The target was an ApeI dehydratase-like domain-containing protein from Desulfobacterales.

Target sequence: MQEINKSMYDLSESPEGNITARFIFPPDFSGFKGHFPGRPVLPGVCKIQAVIAMIEKWHKKNVCLMEISMAKFFAPVCDNQEIIISSGKLDKVSDGTKIRASVTSGGKKIAELQLKLSVR

Starting nanobody binder, numbered sequentially along the chain: QVQLVESGGGLVQAGGSLRLSCAASGRTDDILVMGWFRQAPGKEREIVGAIYWGVGSAYYADSVRGRVTISRDYAQNTVYLQMNSLKPEDTAVYYCAAGDDPFRSGLTKPEKYEYWGQGTQVTVSS

All structures and binding effects here were predicted, and none were measured.

The first design put L32→H into CDR1, and its predicted binding was far inferior to that of the baseline, the best design so far. Leucine had rested against the target's helical residues N5 and K6. Histidine kept K6 and hydrogen-bonded to the M8 backbone, but let go of N5. Its rigid ring may have fitted this surface poorly, and the edit was dropped.

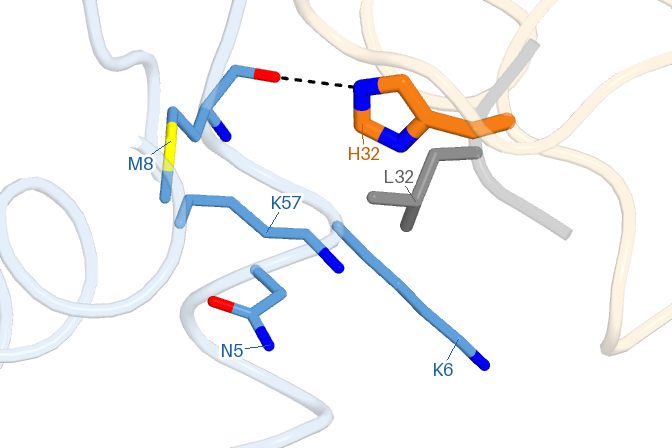
L32→H near target N5, K6, M8 and K57, with the old side chain gray, the new one orange and target residues blue. Throughout, dashed lines are the polar contacts of just the one model drawn; a bond that most other predictions lack is treated as absent in the text.

Next came D30→K in CDR1 and R104→Y in CDR3, and predicted binding was sharply reduced. The aspartate had hydrogen-bonded to the target's Q2, while the arginine had formed a salt bridge with its D10. Tyrosine cannot supply that positive charge, a plausible cost. However, the model could not place this binder reliably, so the new contacts were unknown and neither edit could be singled out.

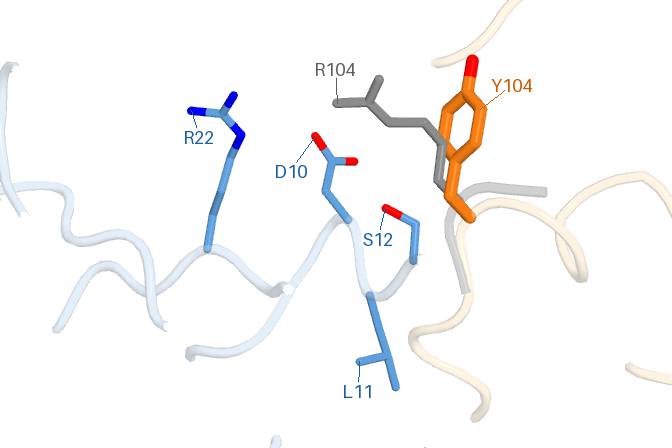
R104→Y near target D10, L11, S12 and R22.

With S57→R in CDR2 and G99→L in CDR3, the model suggested higher affinity than before. Arginine lay against the target's Y9, as serine had, but with a longer side chain to cover the ring. Neither residue at position 99 held a steady contact. Elsewhere, the binder's D100 gained a backbone hydrogen bond to target K57, its F103 reached that same lysine, and a close approach of like charges between binder K112 and target K60 disappeared. Either edit could have been responsible, and both entered the baseline.

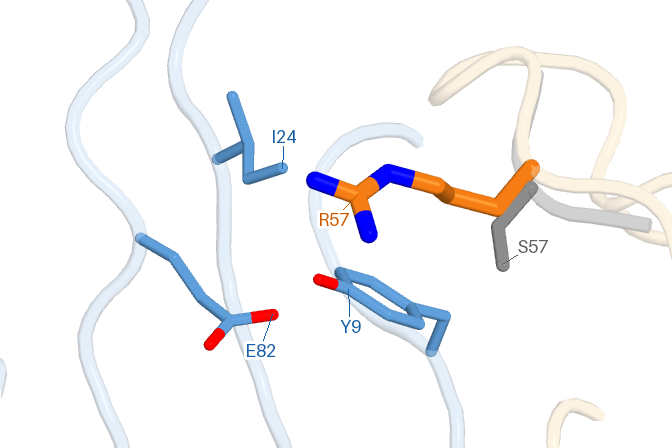
S57→R near target Y9, I24 and E82.

Built into that baseline, F103→I in CDR3 tightened predicted binding. Phenylalanine had touched the target's L11, K57 and W58, whereas isoleucine kept just the hydrophobic L11 and W58. A compact, branched side chain apparently suited this patch better than a broad ring, despite reaching less of the target. The edit was carried forward.

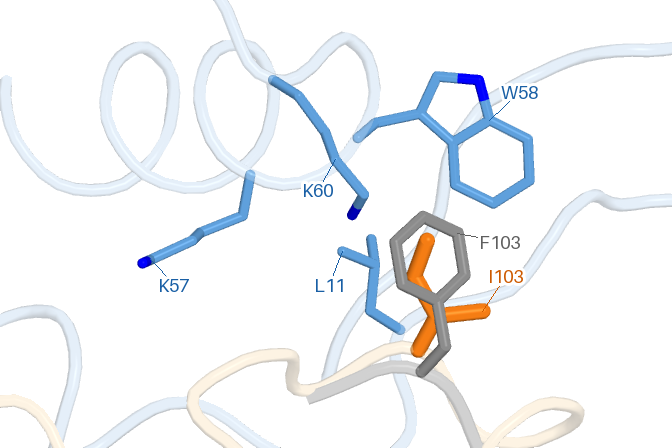
F103→I near target L11, K57, W58 and K60.

What V55→E and R57→Y produced together in CDR2 was much weaker predicted binding. Valine had sat against the target's S7 and Y9, and arginine against Y9. Adding a negative charge and removing a positive one near the target's acidic D10 and E82 may have been unfavorable. No dependable pose emerged to check that idea, and the baseline stood.

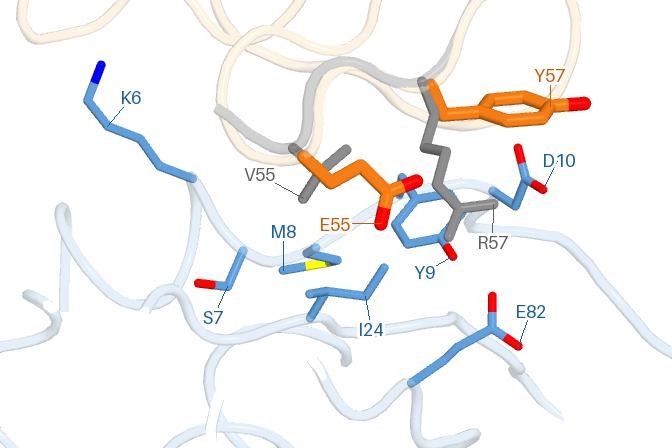
V55→E and R57→Y laid onto the earlier design's pose, near target S7, Y9, D10 and E82.

The design with D30→I and, in CDR3, D101→S had a predicted grip about as tight as before. Isoleucine only grazed the target's Q2, where aspartate had made a hydrogen bond, and serine gave up a salt bridge to target K60. Either these polar contacts were worth little or the edits offset each other. The pair was not adopted.

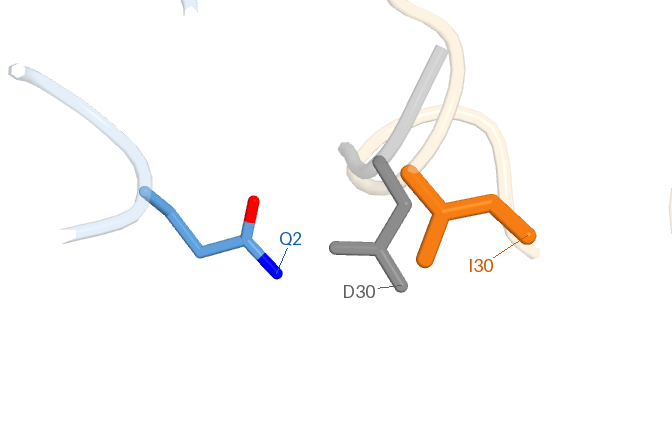
D30→I near target Q2.

Set against the baseline, D29→Y in CDR1 with P102→G in CDR3 gave inferior predicted binding. Proline had nestled among the target's M8, L11 and K57 and made a backbone hydrogen bond with L11, which glycine merely brushed. Tyrosine traded position 29's backbone bond to target K6 for contacts with Q2 and E3, and the binder's L32 came away from N5 and K6. Losing proline's ring may have loosened the loop, though the tyrosine could also have contributed.

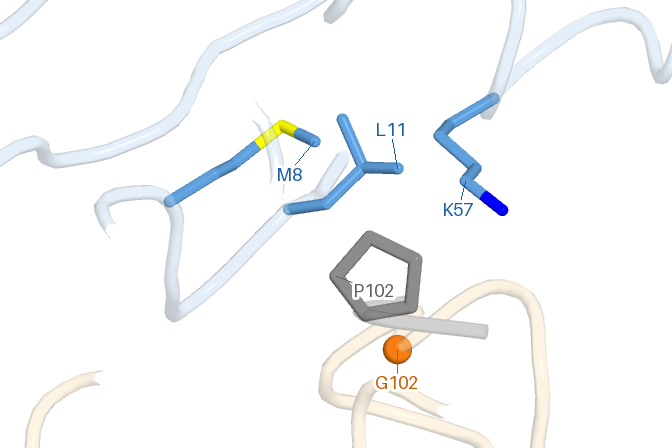
P102→G near target M8, L11 and K57.

After D101→S and G106→L, both in CDR3, predicted binding improved. Serine again gave up the salt bridge to target K60, and position 106 had no lasting target contact before or after, so the contacts did not explain the gain. Leucine might have restricted a loop that glycine left flexible, but it was never tested alone. Both edits joined the baseline.

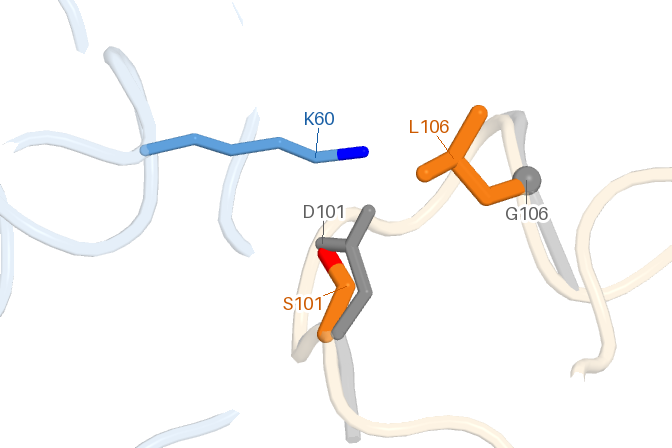
D101→S and G106→L, shown with target K60.

For P102→M, the model suggested far lower affinity than before. Methionine kept the contacts with target M8 and L11, including the backbone bond, but exchanged K57 for N5. Meanwhile, CDR1 lost the hydrogen bonds from D29 and I31 to target K6, and from D30 to target Q2. The longer side chain seemed to shift how the binder sat, and proline stayed.

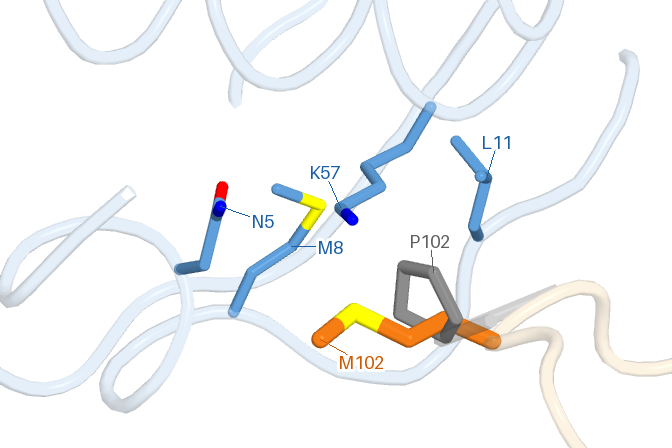
P102→M near target N5, M8, L11 and K57.

Introducing I31→V in CDR1 and Y52→L in CDR2 greatly loosened predicted binding. Leucine still touched the target's Y9, but had no hydroxyl to continue tyrosine's hydrogen bond to the D10 backbone. Position 31 also lost its backbone bond to target K6, with valine scarcely in contact. A new hydrogen bond from binder R57 to target Y9 apparently could not compensate, and both edits were dropped.

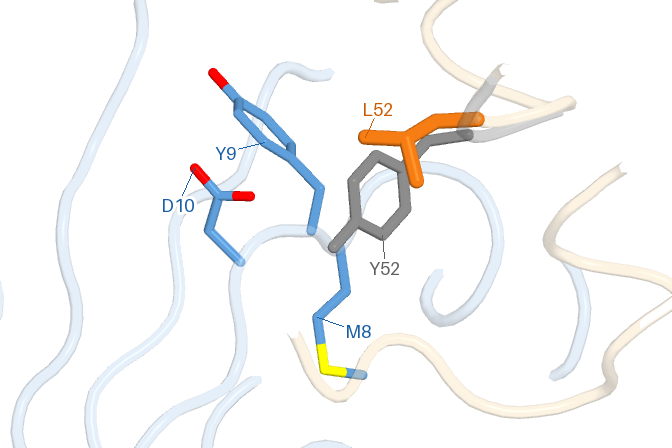
Y52→L near target M8, Y9 and D10.

Combining D29→N with Y52→V produced weaker predicted binding. Asparagine preserved the backbone bond to target K6, while valine stayed against Y9 but lost the bond to D10. The binder's D100 also released target K57. Since position 29 kept its contact, the missing tyrosine was the likelier cause, although the pair could not prove it.

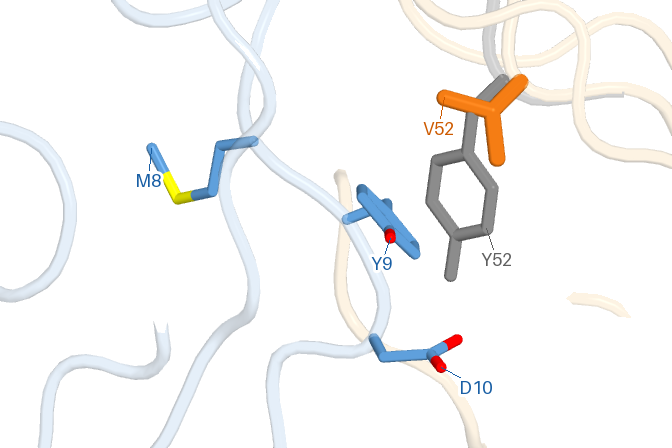
Y52→V near target M8, Y9 and D10.

With V55→F, the predicted grip was looser than before. Valine had fitted against the target's S7 and Y9, but phenylalanine met only Y9. The ring was probably too bulky for this spot at the end of the target's helix, so valine remained.

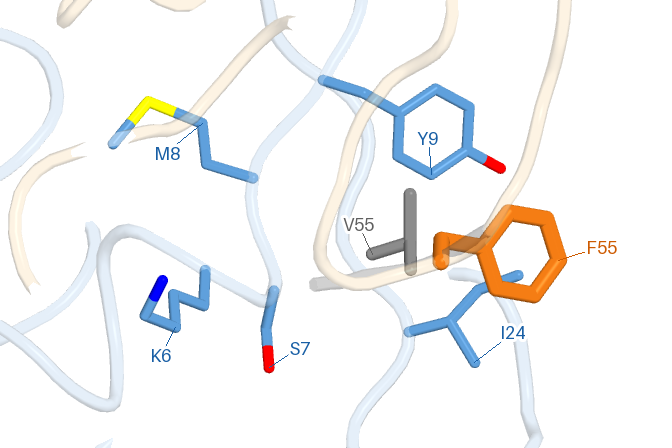
V55→F near target K6, S7, M8, Y9 and I24.

Compared with the baseline, L32→Y with P102→I was far inferior in predicted binding. Tyrosine kept leucine's contacts with target N5, K6 and K57 and added hydrogen bonds to Q2 and K57. Isoleucine held M8 and L11 but swapped K57 for Y9. The binder's D30 and D100 lost their bonds to target Q2 and K57, respectively, so the new bonds may simply have displaced existing ones. Neither edit was kept.

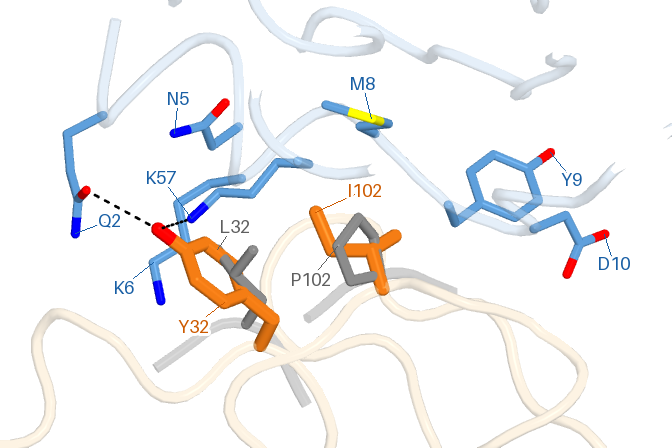
P102→I and L32→Y near target Q2, N5, K6, M8, Y9 and K57.

Predicted binding after P102→Y was reduced. Tyrosine retained all of proline's partners and added a hydrogen bond to the target's N5 backbone. Yet the CDR1 bonds to target K6 and Q2 vanished, just as they had with methionine. A local gain appeared to come at a neighboring loop's expense, and the baseline held.

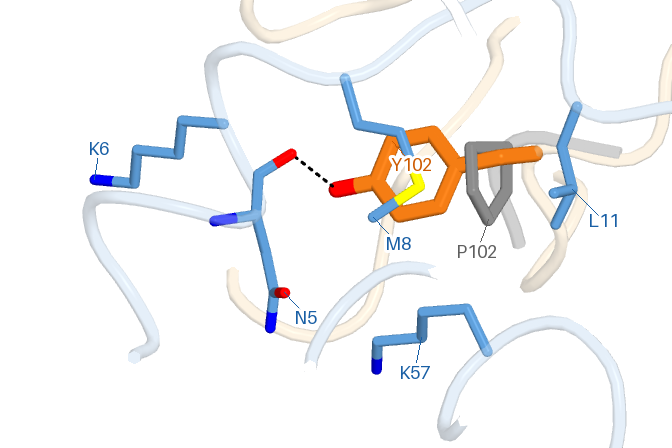
P102→Y near target N5, K6, M8, L11 and K57.

The model suggested that Y52→L with R57→K left affinity much lower than before. Both new residues stayed against the target's Y9, but leucine again lacked the bond to the D10 backbone. The baseline's arginine had formed a salt bridge with target E82, whereas lysine paired with D10. Keeping a positive charge at binder position 57 was evidently not enough in this combination.

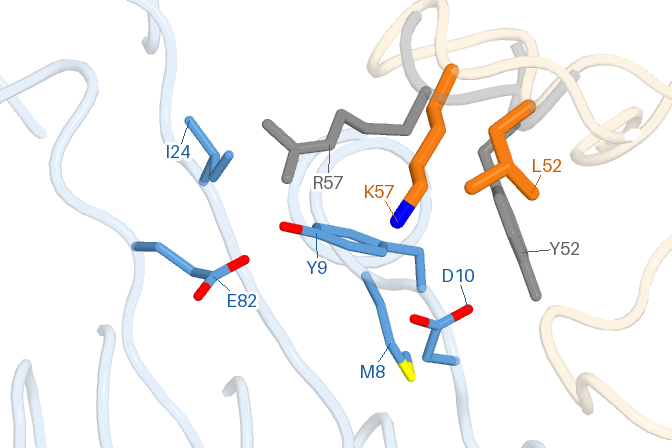
R57→K and Y52→L near target Y9, D10, I24 and E82.

Together, Y52→R and I103→F loosened predicted binding considerably. Arginine stayed on the target's Y9 and made a salt bridge with D10 in place of tyrosine's bond to its backbone. Phenylalanine reached target K57 again, while the binder's L32 and D100 both lost hold of that lysine, and L32 also left N5. Phenylalanine had already fared worse than isoleucine here, so the blame could not rest on arginine alone.

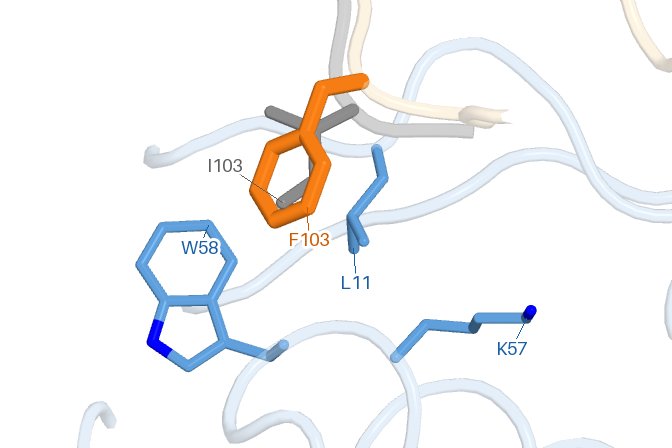
I103→F near target L11, K57 and W58.

What L32→D produced was essentially unaltered predicted binding. Aspartate replaced leucine's packing against target N5, K6 and K57 with a salt bridge to K57, and the binder's D100 lost its bond to that lysine. Charge pairing seemed to make up for the lost contacts, so this position did not have to be hydrophobic. With no gain, leucine stayed.

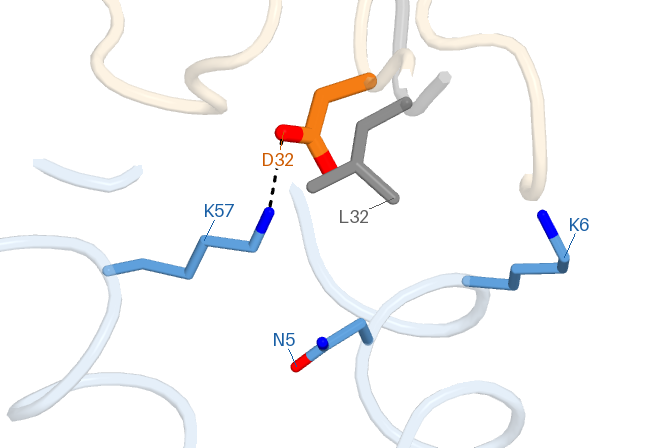
L32→D near target N5, K6 and K57.

With P102→S and I103→F, the predicted grip was far looser than before. Serine kept the backbone bond to target L11, but packed only against M8. Phenylalanine again touched target K57, with the same losses at binder L32 and D100 as in its pairing with Y52→R. That repetition suggested the ring was competing for the lysine, though losing proline probably mattered too. Both edits were discarded.

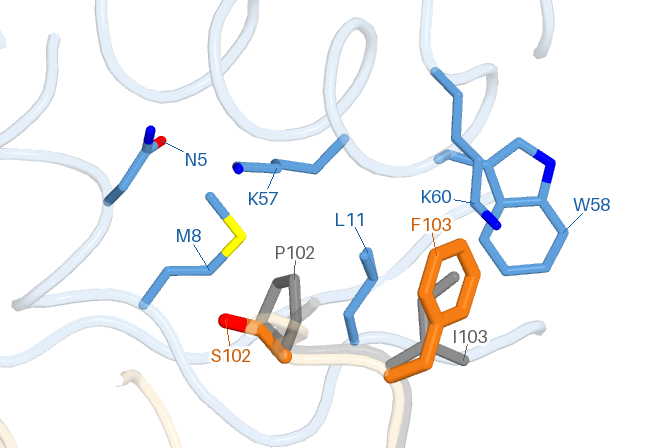
P102→S and I103→F near target M8, L11, K57 and W58.

The best design overall therefore carried S57→R, G99→L, D101→S, F103→I and G106→L. It was predicted to bind far better than the starting nanobody, with a confidently modelled interface.

Final sequence: QVQLVESGGGLVQAGGSLRLSCAASGRTDDILVMGWFRQAPGKEREIVGAIYWGVGRAYYADSVRGRVTISRDYAQNTVYLQMNSLKPEDTAVYYCAALDSPIRSLLTKPEKYEYWGQGTQVTVSS

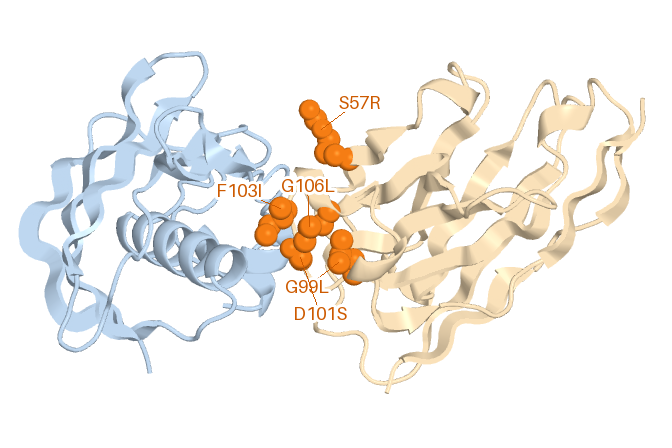
The final complex, with the target pale blue, the binder pale orange and side chains that differ from the start as orange spheres.

The predictions favored a binder that gripped the target's M8 to L11 loop and the helices beside it. In CDR3, that meant proline at 102 against target M8, L11 and K57, a compact hydrophobic isoleucine at 103 against L11 and W58, and arginine at 104 pairing with D10. In CDR2, it meant a small valine at 55, tyrosine at 52 to touch target Y9 and bond to the D10 backbone, and arginine at 57 to reach Y9 and E82. Support for positions 52, 57 and 104 came only from paired edits, as did support for L99, S101 and L106, which made no steady target contact.

In CDR1, the predictions favored keeping the backbone bonds from positions 29 and 31 to target K6, with leucine or aspartate at 32. They argued against rings at binder positions 32, 55 and 103, and against replacing P102 or Y52. A new hydrogen bond or salt bridge offered no predicted advantage when it came at the cost of contacts the binder already had.